Student: The target is the bacterial ribonuclease VapC: MIVVDASAVVEVILDTPAAERIAKLFFDSGESLHAPHLLDVEVAQVLRRLAATGFVEAGRARGALADLADLQVVRYPHDVLLPRVWELRHNVSAYDAVYVALAETLDAKLLTGDRRLAAAIGHLHVETI

The starting binder is this nanobody: QWQLVESGGGLVQAGGSLRLSCTASGFGIYEFYLGWYRQTAGNEREWVAFIDADGDTDYADSVEGRFTISRDNAKNTVYLQMNSLKPEDTAVYYCAASLEYGNYPLSLKYWGQGTPVTVSS

Predicted complex (target, then binder):
Amino acid sequence: MIVVDASAVVEVILDTPAAERIAKLFFDSGESLHAPHLLDVEVAQVLRRLAATGFVEAGRARGALADLADLQVVRYPHDVLLPRVWELRHNVSAYDAVYVALAETLDAKLLTGDRRLAAAIGHLHVETI
Amino acid sequence: QWQLVESGGGLVQAGGSLRLSCTASGFGIYEFYLGWYRQTAGNEREWVAFIDADGDTDYADSVEGRFTISRDNAKNTVYLQMNSLKPEDTAVYYCAASLEYGNYPLSLKYWGQGTPVTVSS
């Protein structure tokens, strides 16, 4: 099982220069992809910023948001994770903690672009992209 | 309209110094990862240096100790101070901006036009 975050997913659904490398991390092991429902909102926010700044044409950003729905990611509600999110409050933000808590619950590798998060969470198998 | 405009390139003797500037228009650089790259004919662009939104820097091994990247958010400008220049530093230098999300620079980059630097022996 692999837990994926918004940074990794955005690279794949936008077919960025990093997309091929990250897609190999997603698919080559045959492991299932997992994320909290927050993933969808975070990806939408990244795509919104890319479109508003002109890095990505609005139609391309909309197409990538549609591709997110086709990406086979198992999504999880947050409520069962909140006790652990609260325990982590001194180490990481609540936004990051929900991904960490999910990865702990599933005994899954966390795949992220955030090297600070990787350094802060030494008890997880964190792989940076 | 977004633009990154490099300046300060030119011809310089080995051992000399140049200061490259990259000024952004149409956006503020405050939240961006900014980098310098260089390219020689027939080769891929080589990373030289970067500076993140918090002011943290990193350098390619070939330039560390000789080059310094800095930013002035008030002037919307990033700089590359190049000291102890060598003929091997001869290249077209490009400024690039990357949008940051969650302390991660997205691989999509907005590029400047480039400024040529020639270091003569």
């Amino acid at each position: 099982m692999i837990v994926v975050d918004a940074s990794a997913v955005v690279e794949v659904i936008l077919d960025t220069p990093a997309a091929e490398r990250i897609a190999k991390l997603f698919f080559d092991s045959g492991e299932s992809l997992h994320a909290p429902h927050l993933l969808d909102v975070e990806v939408a926010q990244v795509l919104r910023r890319l479109a508003a700044t002109g890095f990505v044409e609005a139609g391309r950003a909309r197409g990538a948001l549609a591709d997110l729905a086709d990406l086979q990611v198992v999504r999880y509600p947050h409520d069962v994770l909140l006790p652990r999110v609260w325990e982590l409050r001194h180490n990481v933000s609540a936004y990051d903690a929900v991904y960490v808590a999910l990865a702990e619950t599933l005994d899954a590798k966390l795949l992220t672009g955030d090297r600070r998060l990787a350094a802060a969470i030494g008890h997880l198998h964190v792989e940076t992209i | 309209q977004w633009q990154l405009v490099e300046s300060g390139g030119g011809l310089v003797q080995a051992g000399g110094s140049l200061r490259l500037s990259c000024t952004a228009s149409g956006f503020g650089i405050y939240e961006f990862y900014l980098g310098w790259y260089r390219q020689t004919a027939g080769n891929e662009r080589e990373w030289v240096a970067f500076i993140d939104a918090d002011g943290d820097t990193d350098y390619a091994d070939s330039v560390e100790g000789r080059f310094t990247i800095s930013r002035d958010n008030a002037k919307n400008t990033v700089y590359l101070q190049m000291n102890s220049l060598k003929p091997e530093d001869t290249a077209v230098y490009y400024c690039a901006a990357s949008l940051e999300y969650g302390n991660y620079p997205l691989s999509l980059k907005y590029w400047g036009q480039g400024t040529p630097v020639t270091v003569s022996s």

Where do they meet?

Tutor: The structures and binding outcomes here all come from a prediction model, with nothing measured. Numbering runs sequentially along each chain, not by an antibody scheme. The binder's CDR3 loop lies across VapC's nonpolar Val46 and Leu50 and reaches its acidic Glu11 and Glu42. CDR1 and the framework residue Trp2 cover an adjoining target patch of Arg49, Thr53 and Phe55. Each candidate is compared with the parent, the best design so far.

Student: What does E31D/E100R/N103T do?

Tutor: In CDR1, Glu31 forms a salt bridge with target Arg49. In CDR3, Glu100 grazes that arginine, and Asn103 brushes target Gly113, Asp114 and Arg116. The candidate comes out level in the prediction, so the parent stays. Thr103 hydrogen-bonds to target Asp114, while Asp31 loses the salt bridge and Arg100 remains peripheral. Gain and loss may cancel.

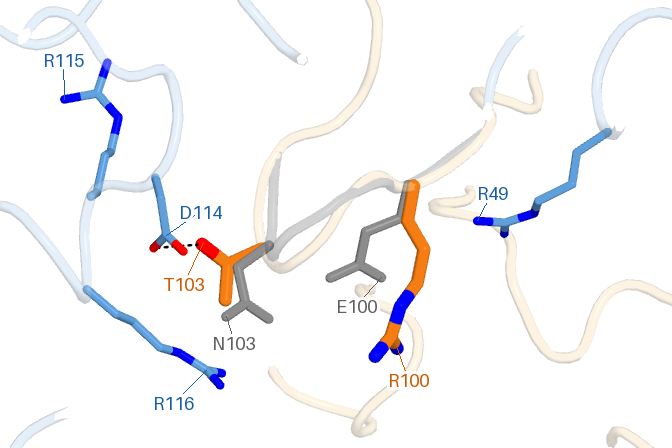
N103T and E100R near target Arg49, Asp114 and Arg116, with old side chains gray, new ones orange and target residues blue. Throughout, dashed lines are the polar contacts of just the one model drawn; the discussion ignores those that don't recur across predictions.

Student: And L99F?

Tutor: Leu99 in CDR3 rests against target Arg49 and Leu50. Phenylalanine is predicted to be tolerated, with no advantage, and is not kept. The ring retains both neighbors and also reaches target Phe55, so there seems to be room for more bulk but little reward.

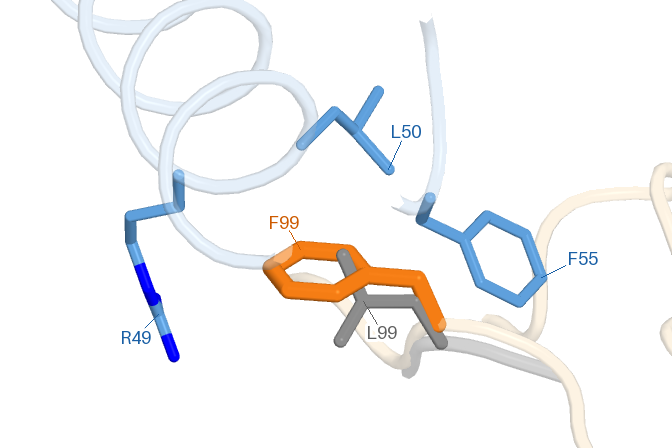
L99F beside target Arg49, Leu50 and Phe55.

Student: What about Y101W/N103G/L106V, all in CDR3?

Tutor: Tyr101 hydrogen-bonds to target Glu42 and lies on Val46, Asn103 makes only glancing contacts, and Leu106 touches target Leu50. This candidate falls far behind in the prediction. No reliable bound arrangement emerges, so its contacts cannot be read. Losing the tyrosine hydroxyl, loosening the loop with glycine and shortening the leucine could each contribute.

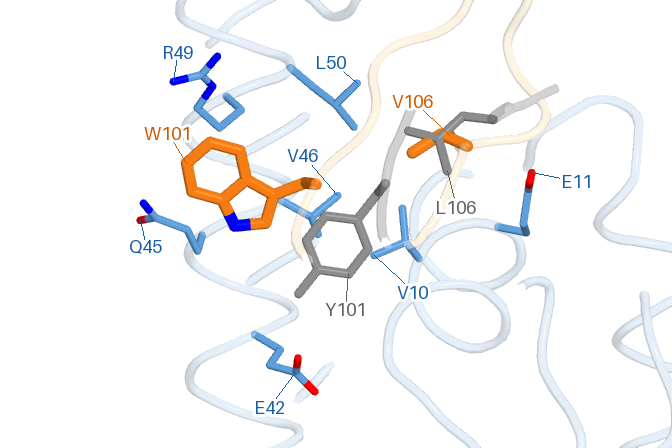
Y101W and L106V with target Glu11, Glu42, Val46 and Leu50.

Student: How does Y101N/Y104L fare?

Tutor: While Tyr101 bonds to target Glu42, Tyr104 bonds to target Glu11 and nestles among VapC's Ser7, Gly113 and Ile129. Predicted binding is much weaker, and the binder cannot be placed with confidence. Probably neither replacement supplies a tyrosine's broad surface and far-reaching hydroxyl, though their effects cannot be separated.

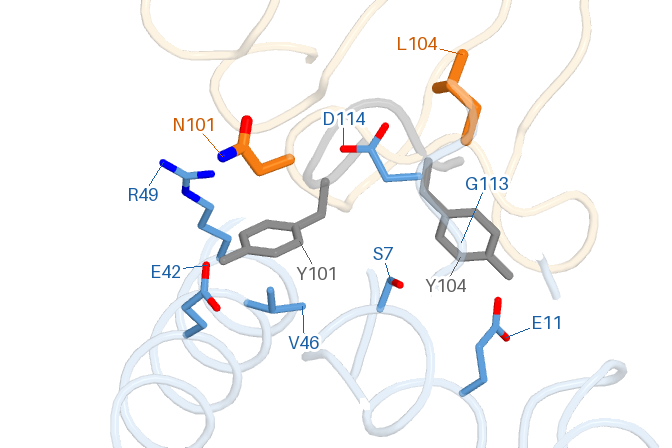
Y101N and Y104L with target Ser7, Glu11, Glu42 and Val46.

Student: What happens with Y33A/N103Q?

Tutor: Tyr33 in CDR1 has no consistent target contact, and Asn103 only skims the surface around target Asp114. The pair comes out ahead in the prediction and becomes the parent. Gln103 lies against target Arg116 and hydrogen-bonds to it, while Ala33 stays out of contact. The longer amide is a plausible reason, but an indirect effect of Ala33 is possible too.

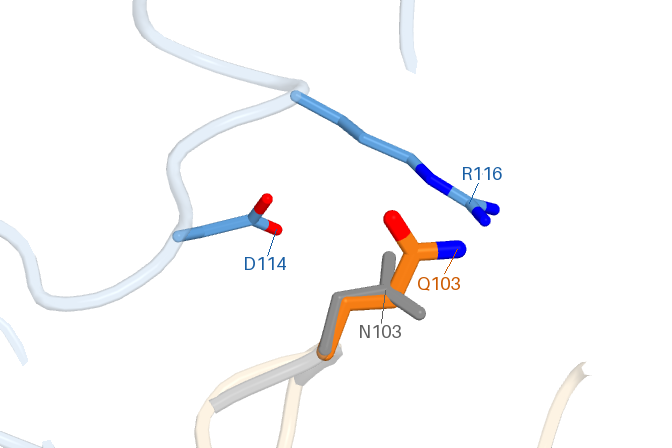
N103Q beside target Asp114 and Arg116.

Student: Y104F removes a hydroxyl. What follows?

Tutor: That hydroxyl is Tyr104's link to target Glu11. The substitution is predicted to be severely damaging. Of the tyrosine's target neighbors, Phe104 keeps only Gly113, and binder Ser107 loses its packing against target Ala18. This suggests that the hydrogen bond seats the ring and helps position the nearby loop.

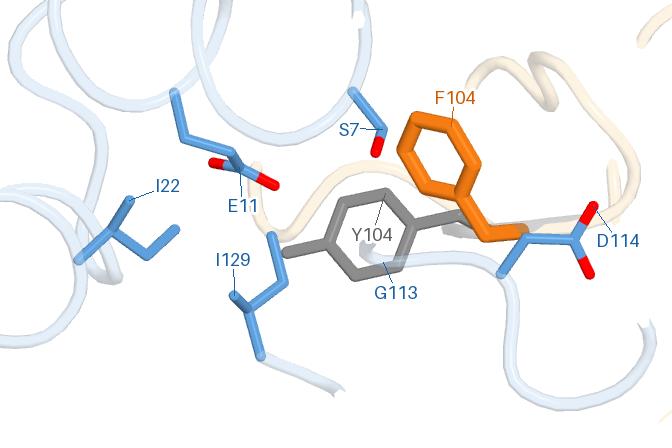
Y104F among target Ser7, Glu11, Gly113 and Ile129.

Student: And G102H?

Tutor: Gly102, in CDR3, has only a faint contact with target Asp114. With histidine, predicted binding is stronger, and this is the new parent. His102 hydrogen-bonds to target Glu42 and Asp96. It likely helps by offering donors to carboxylates that glycine, lacking a side chain, cannot reach.

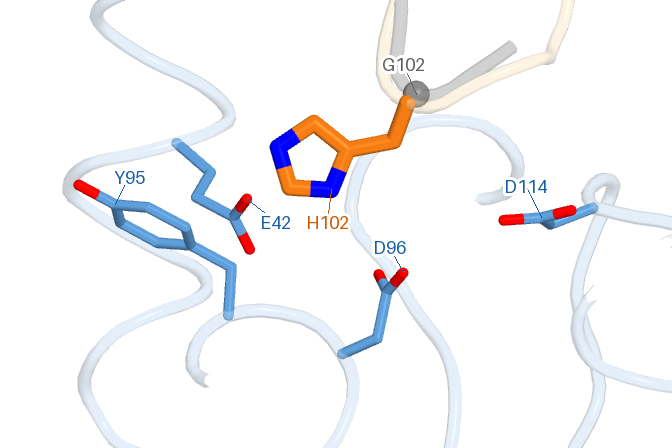
G102H with target Glu42, Tyr95, Asp96 and Asp114.

Student: What does Y101F/Y104H/L106I give?

Tutor: The tyrosines bond to target Glu42 and Glu11, and Leu106 now sits against target Val10, Glu11 and Leu50. The candidate is far inferior by the score, with no dependable placement on VapC. Phenylalanine lacks the hydroxyl, histidine is shorter than tyrosine, and isoleucine branches nearer the backbone than leucine. Any of these might spoil the fit.

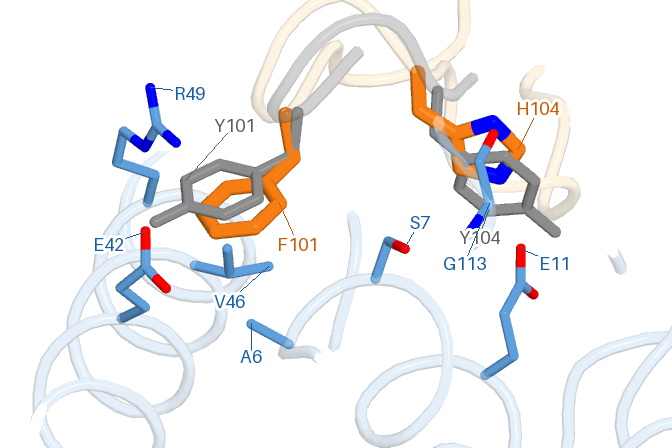
Y101F and Y104H with target Ser7, Glu11, Glu42 and Val46.

Student: How about Y101Q/Q103Y/L106I?

Tutor: Tyr101 engages target Glu42 and Val46, Gln103 target Asp114 and Arg116, and Leu106 target Val10, Glu11 and Leu50. Predicted binding drops sharply. Gln101 retains only target Val46, Tyr103 leans on target Arg116 without a hydrogen bond, and Ile106 keeps only target Leu50. Binder Ser107 and Leu108 also lose packing, so the whole loop seems less well seated.

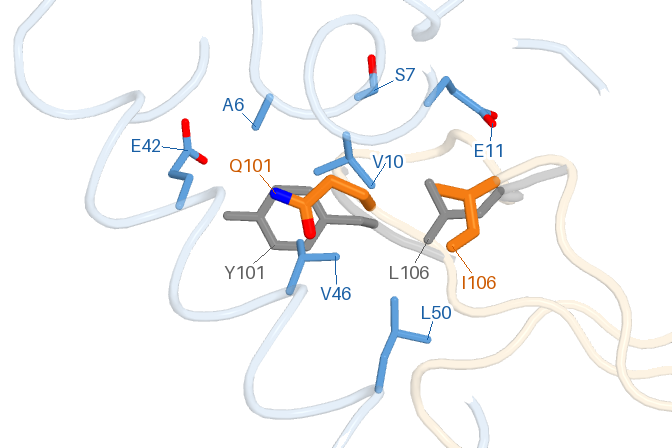
Y101Q and L106I with target Val10, Glu11, Glu42, Val46 and Leu50.

Student: What is the result of E31D/D56E?

Tutor: Glu31 pairs with target Arg49, while Asp56 in CDR2 has no lasting contact. The combination is predicted to be advantageous and is carried forward. Here Asp31 keeps the salt bridge, the backbone of binder Gly28 gains a hydrogen bond to the same arginine, and Glu56 just reaches target Arg116. The shorter acid may draw CDR1 closer. Yet E31D also appears in the earlier level candidate, without the bridge, so any benefit may depend on context or involve Glu56.

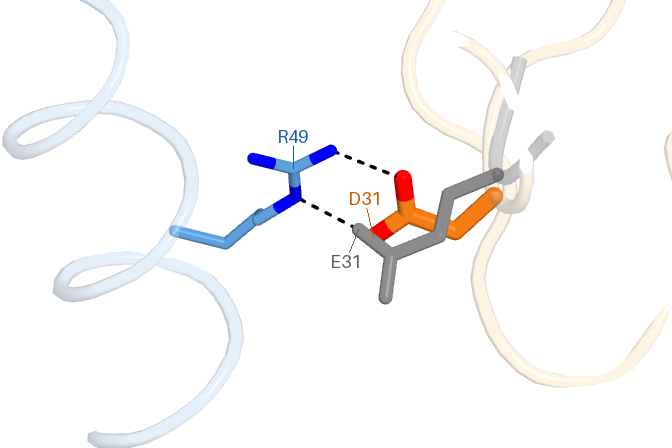
E31D beside target Arg49.

Student: And F27W/Q103N/L108Q?

Tutor: Phe27 in CDR1 lies on target Thr53 and Phe55, Gln103 bonds to target Arg116, and Leu108 in CDR3 touches target Thr16. This candidate is superior by the score and takes over as parent. Trp27 covers the same patch, the restored Asn103 now hydrogen-bonds to target Asp114, and Gln108 rests on target Pro17. Binder Leu106 gains packing against target Glu11, though Tyr110 loses a bond to the target's Phe55 backbone. A broader ring or a better settled CDR3 could explain the gain, but no single substitution can claim it.

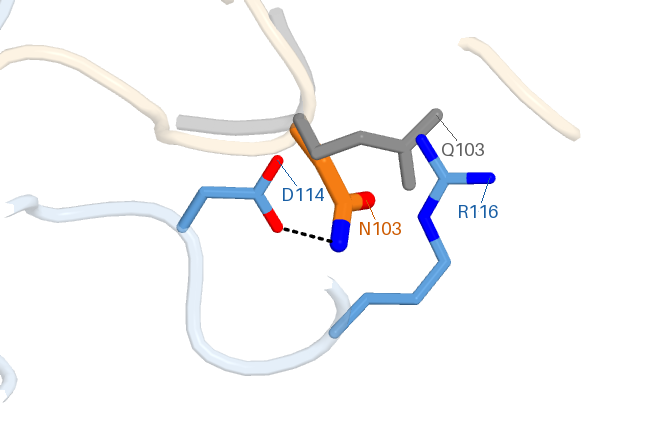
Q103N beside target Asp114 and Arg116.

Student: What about S107D/Q108F?

Tutor: Ser107 hydrogen-bonds to target Glu11, Thr16 and the Ala18 backbone, and Gln108 touches target Pro17. The pair comes out far behind in the prediction. Asp107 keeps the bonds involving backbone but loses the others to target Glu11 and Thr16, and Phe108 moves onto target Leu14, Thr16, Val56 and Arg60. An acid next to the target's glutamate is probably repelled, although the ring may share the blame.

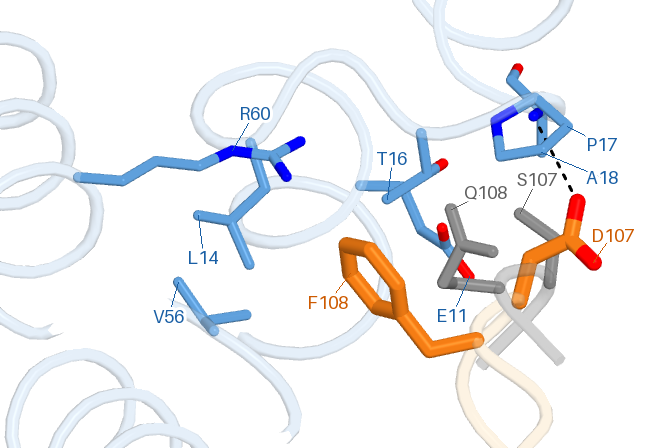
S107D and Q108F with target Glu11, Leu14, Thr16, Pro17, Val56 and Arg60.

Student: What does Q108V do alone?

Tutor: It replaces the glutamine lying against target Pro17, and predicted binding is much weaker. Val108 meets target Thr16 and Phe55 instead. In CDR1, Trp27 loses target Phe55, while Gly28 loses its bond to target Arg49 and Asp31 its packing there. The branched side chain may shift the binder enough to disturb that other loop.

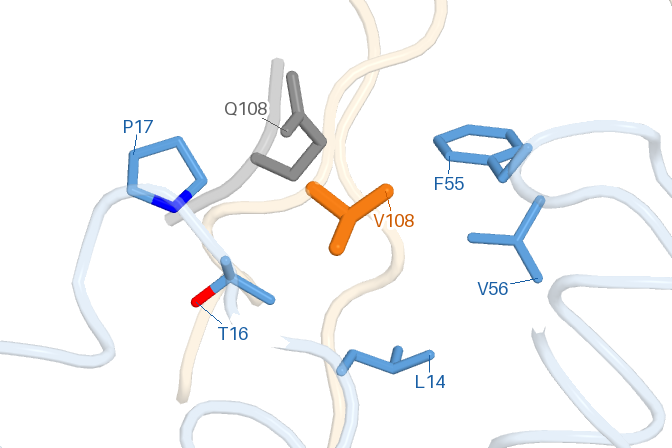
Q108V with target Thr16, Pro17 and Phe55.

Student: And H102K?

Tutor: His102 bonds to target Glu42 and Asp96. Lysine is about equal by the score, so histidine stays. Lys102 forms salt bridges with the same acids, suggesting that either a hydrogen-bonding ring or a positive amine can satisfy them.

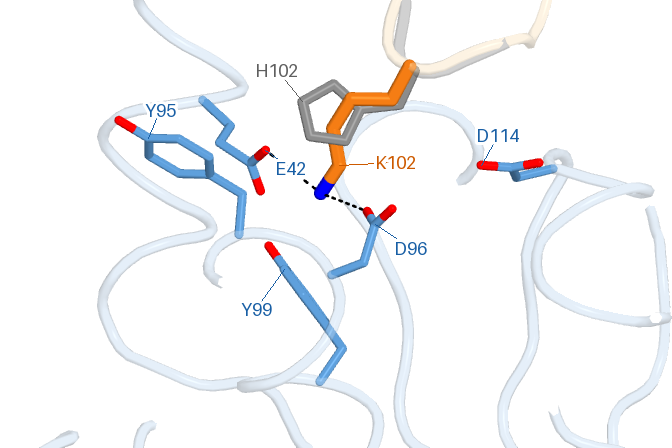
H102K with target Glu42, Tyr95 and Asp96.

Student: How does D31A/Y104V compare?

Tutor: Asp31 pairs with target Arg49, and Tyr104 bonds to target Glu11 amid close packing. The substitutions are predicted to be highly damaging, and the binder's position becomes uncertain. Alanine cannot form the salt bridge, nor valine the hydrogen bond, so either loss or both could be responsible.

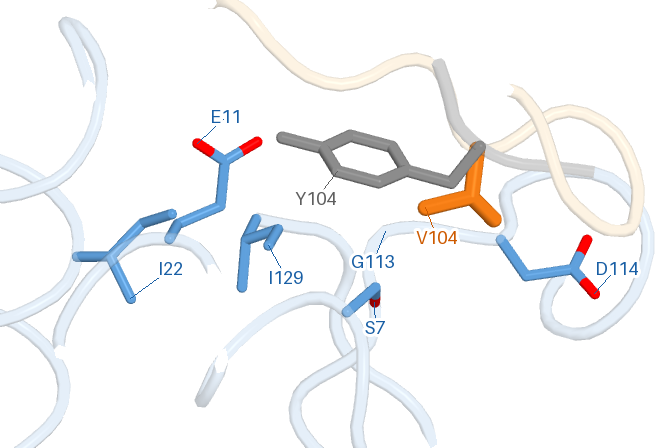
Y104V laid onto the parent's pose, with target Ser7, Glu11, Gly113 and Ile129.

Student: What happens with Q108A?

Tutor: The contact in question is again Gln108 against target Pro17. Alanine comes out behind in the prediction and is not adopted. It hardly reaches the proline, so glutamine's length probably supplies useful packing. Valine's larger penalty suggests that an ill-fitting side chain costs more here than a small one.

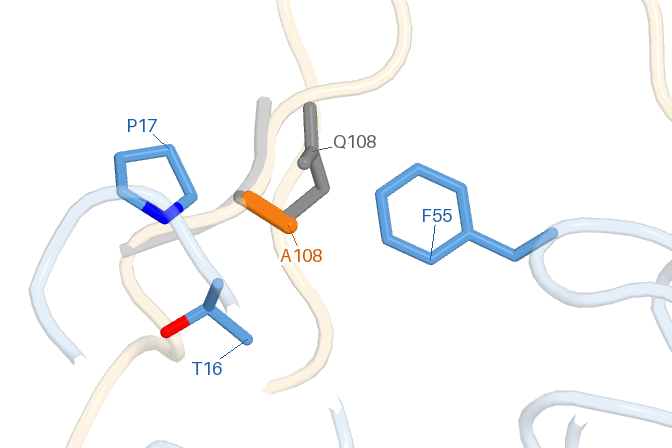
Q108A with target Thr16, Pro17 and Phe55.

Student: And G28S/Y30R, in CDR1?

Tutor: Gly28 bonds through its backbone to target Arg49, which Tyr30 lightly brushes. The candidate is inferior by the score. Neither Ser28 nor Arg30 holds a stable target contact. Serine may disfavor a backbone shape that glycine allows, or the new arginine may be repelled by the target's.

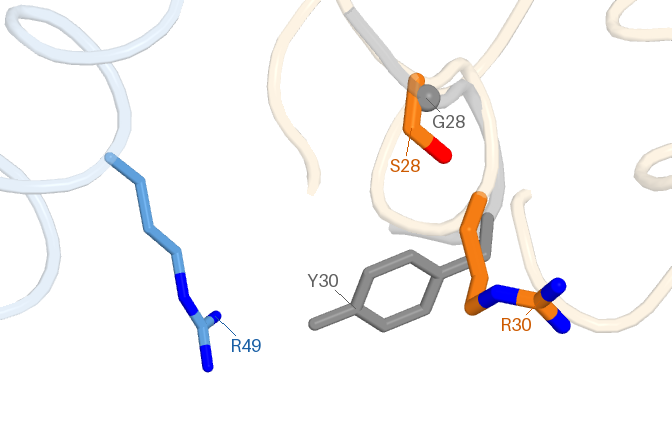
G28S and Y30R near target Arg49.

Student: Which design is best overall?

Tutor: The parent that emerges from F27W/Q103N/L108Q: QWQLVESGGGLVQAGGSLRLSCTASGWGIYDFALGWYRQTAGNEREWVAFIDADGETDYADSVEGRFTISRDNAKNTVYLQMNSLKPEDTAVYYCAASLEYHNYPLSQKYWGQGTPVTVSS

It differs from the start by F27W/E31D/Y33A/D56E/G102H/L108Q, since position 103 returns to asparagine. It comes out far ahead of the start in the prediction, with a confidently modelled interface.

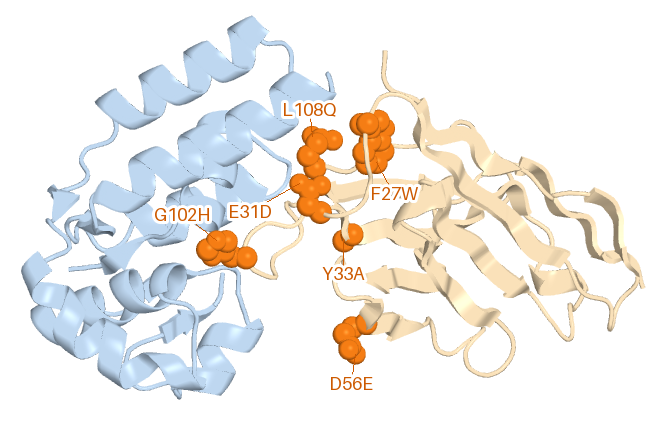
The final complex, with VapC pale blue, the binder pale orange and side chains that differ from the start as orange spheres.

Student: So what does this target want from a binder?

Tutor: The predictions favor a CDR3 that brings hydrogen-bond donors to VapC's acids. The clearest case is Tyr104, whose hydroxyl meets target Glu11. Histidine or lysine at binder position 102 serves target Glu42 and Asp96, and an amide at 103 suits target Asp114 and Arg116. Glutamine at 108, against target Pro17, is preferred to alanine or valine. Binder Tyr101, Leu106 and Ser107 also look worth keeping, though they are only changed in combination.

On the adjoining patch, the favored designs put aromatic residues at binder positions 27, 32 and 110 around target Phe55, leucine or phenylalanine at 99 against target Leu50, and Gly28 and an acid at 31 beside target Arg49. The predictions argue against removing the Tyr104 hydroxyl or shortening Gln108 and, less certainly, against replacing Tyr101 or placing like charges beside target Glu11 or Arg49.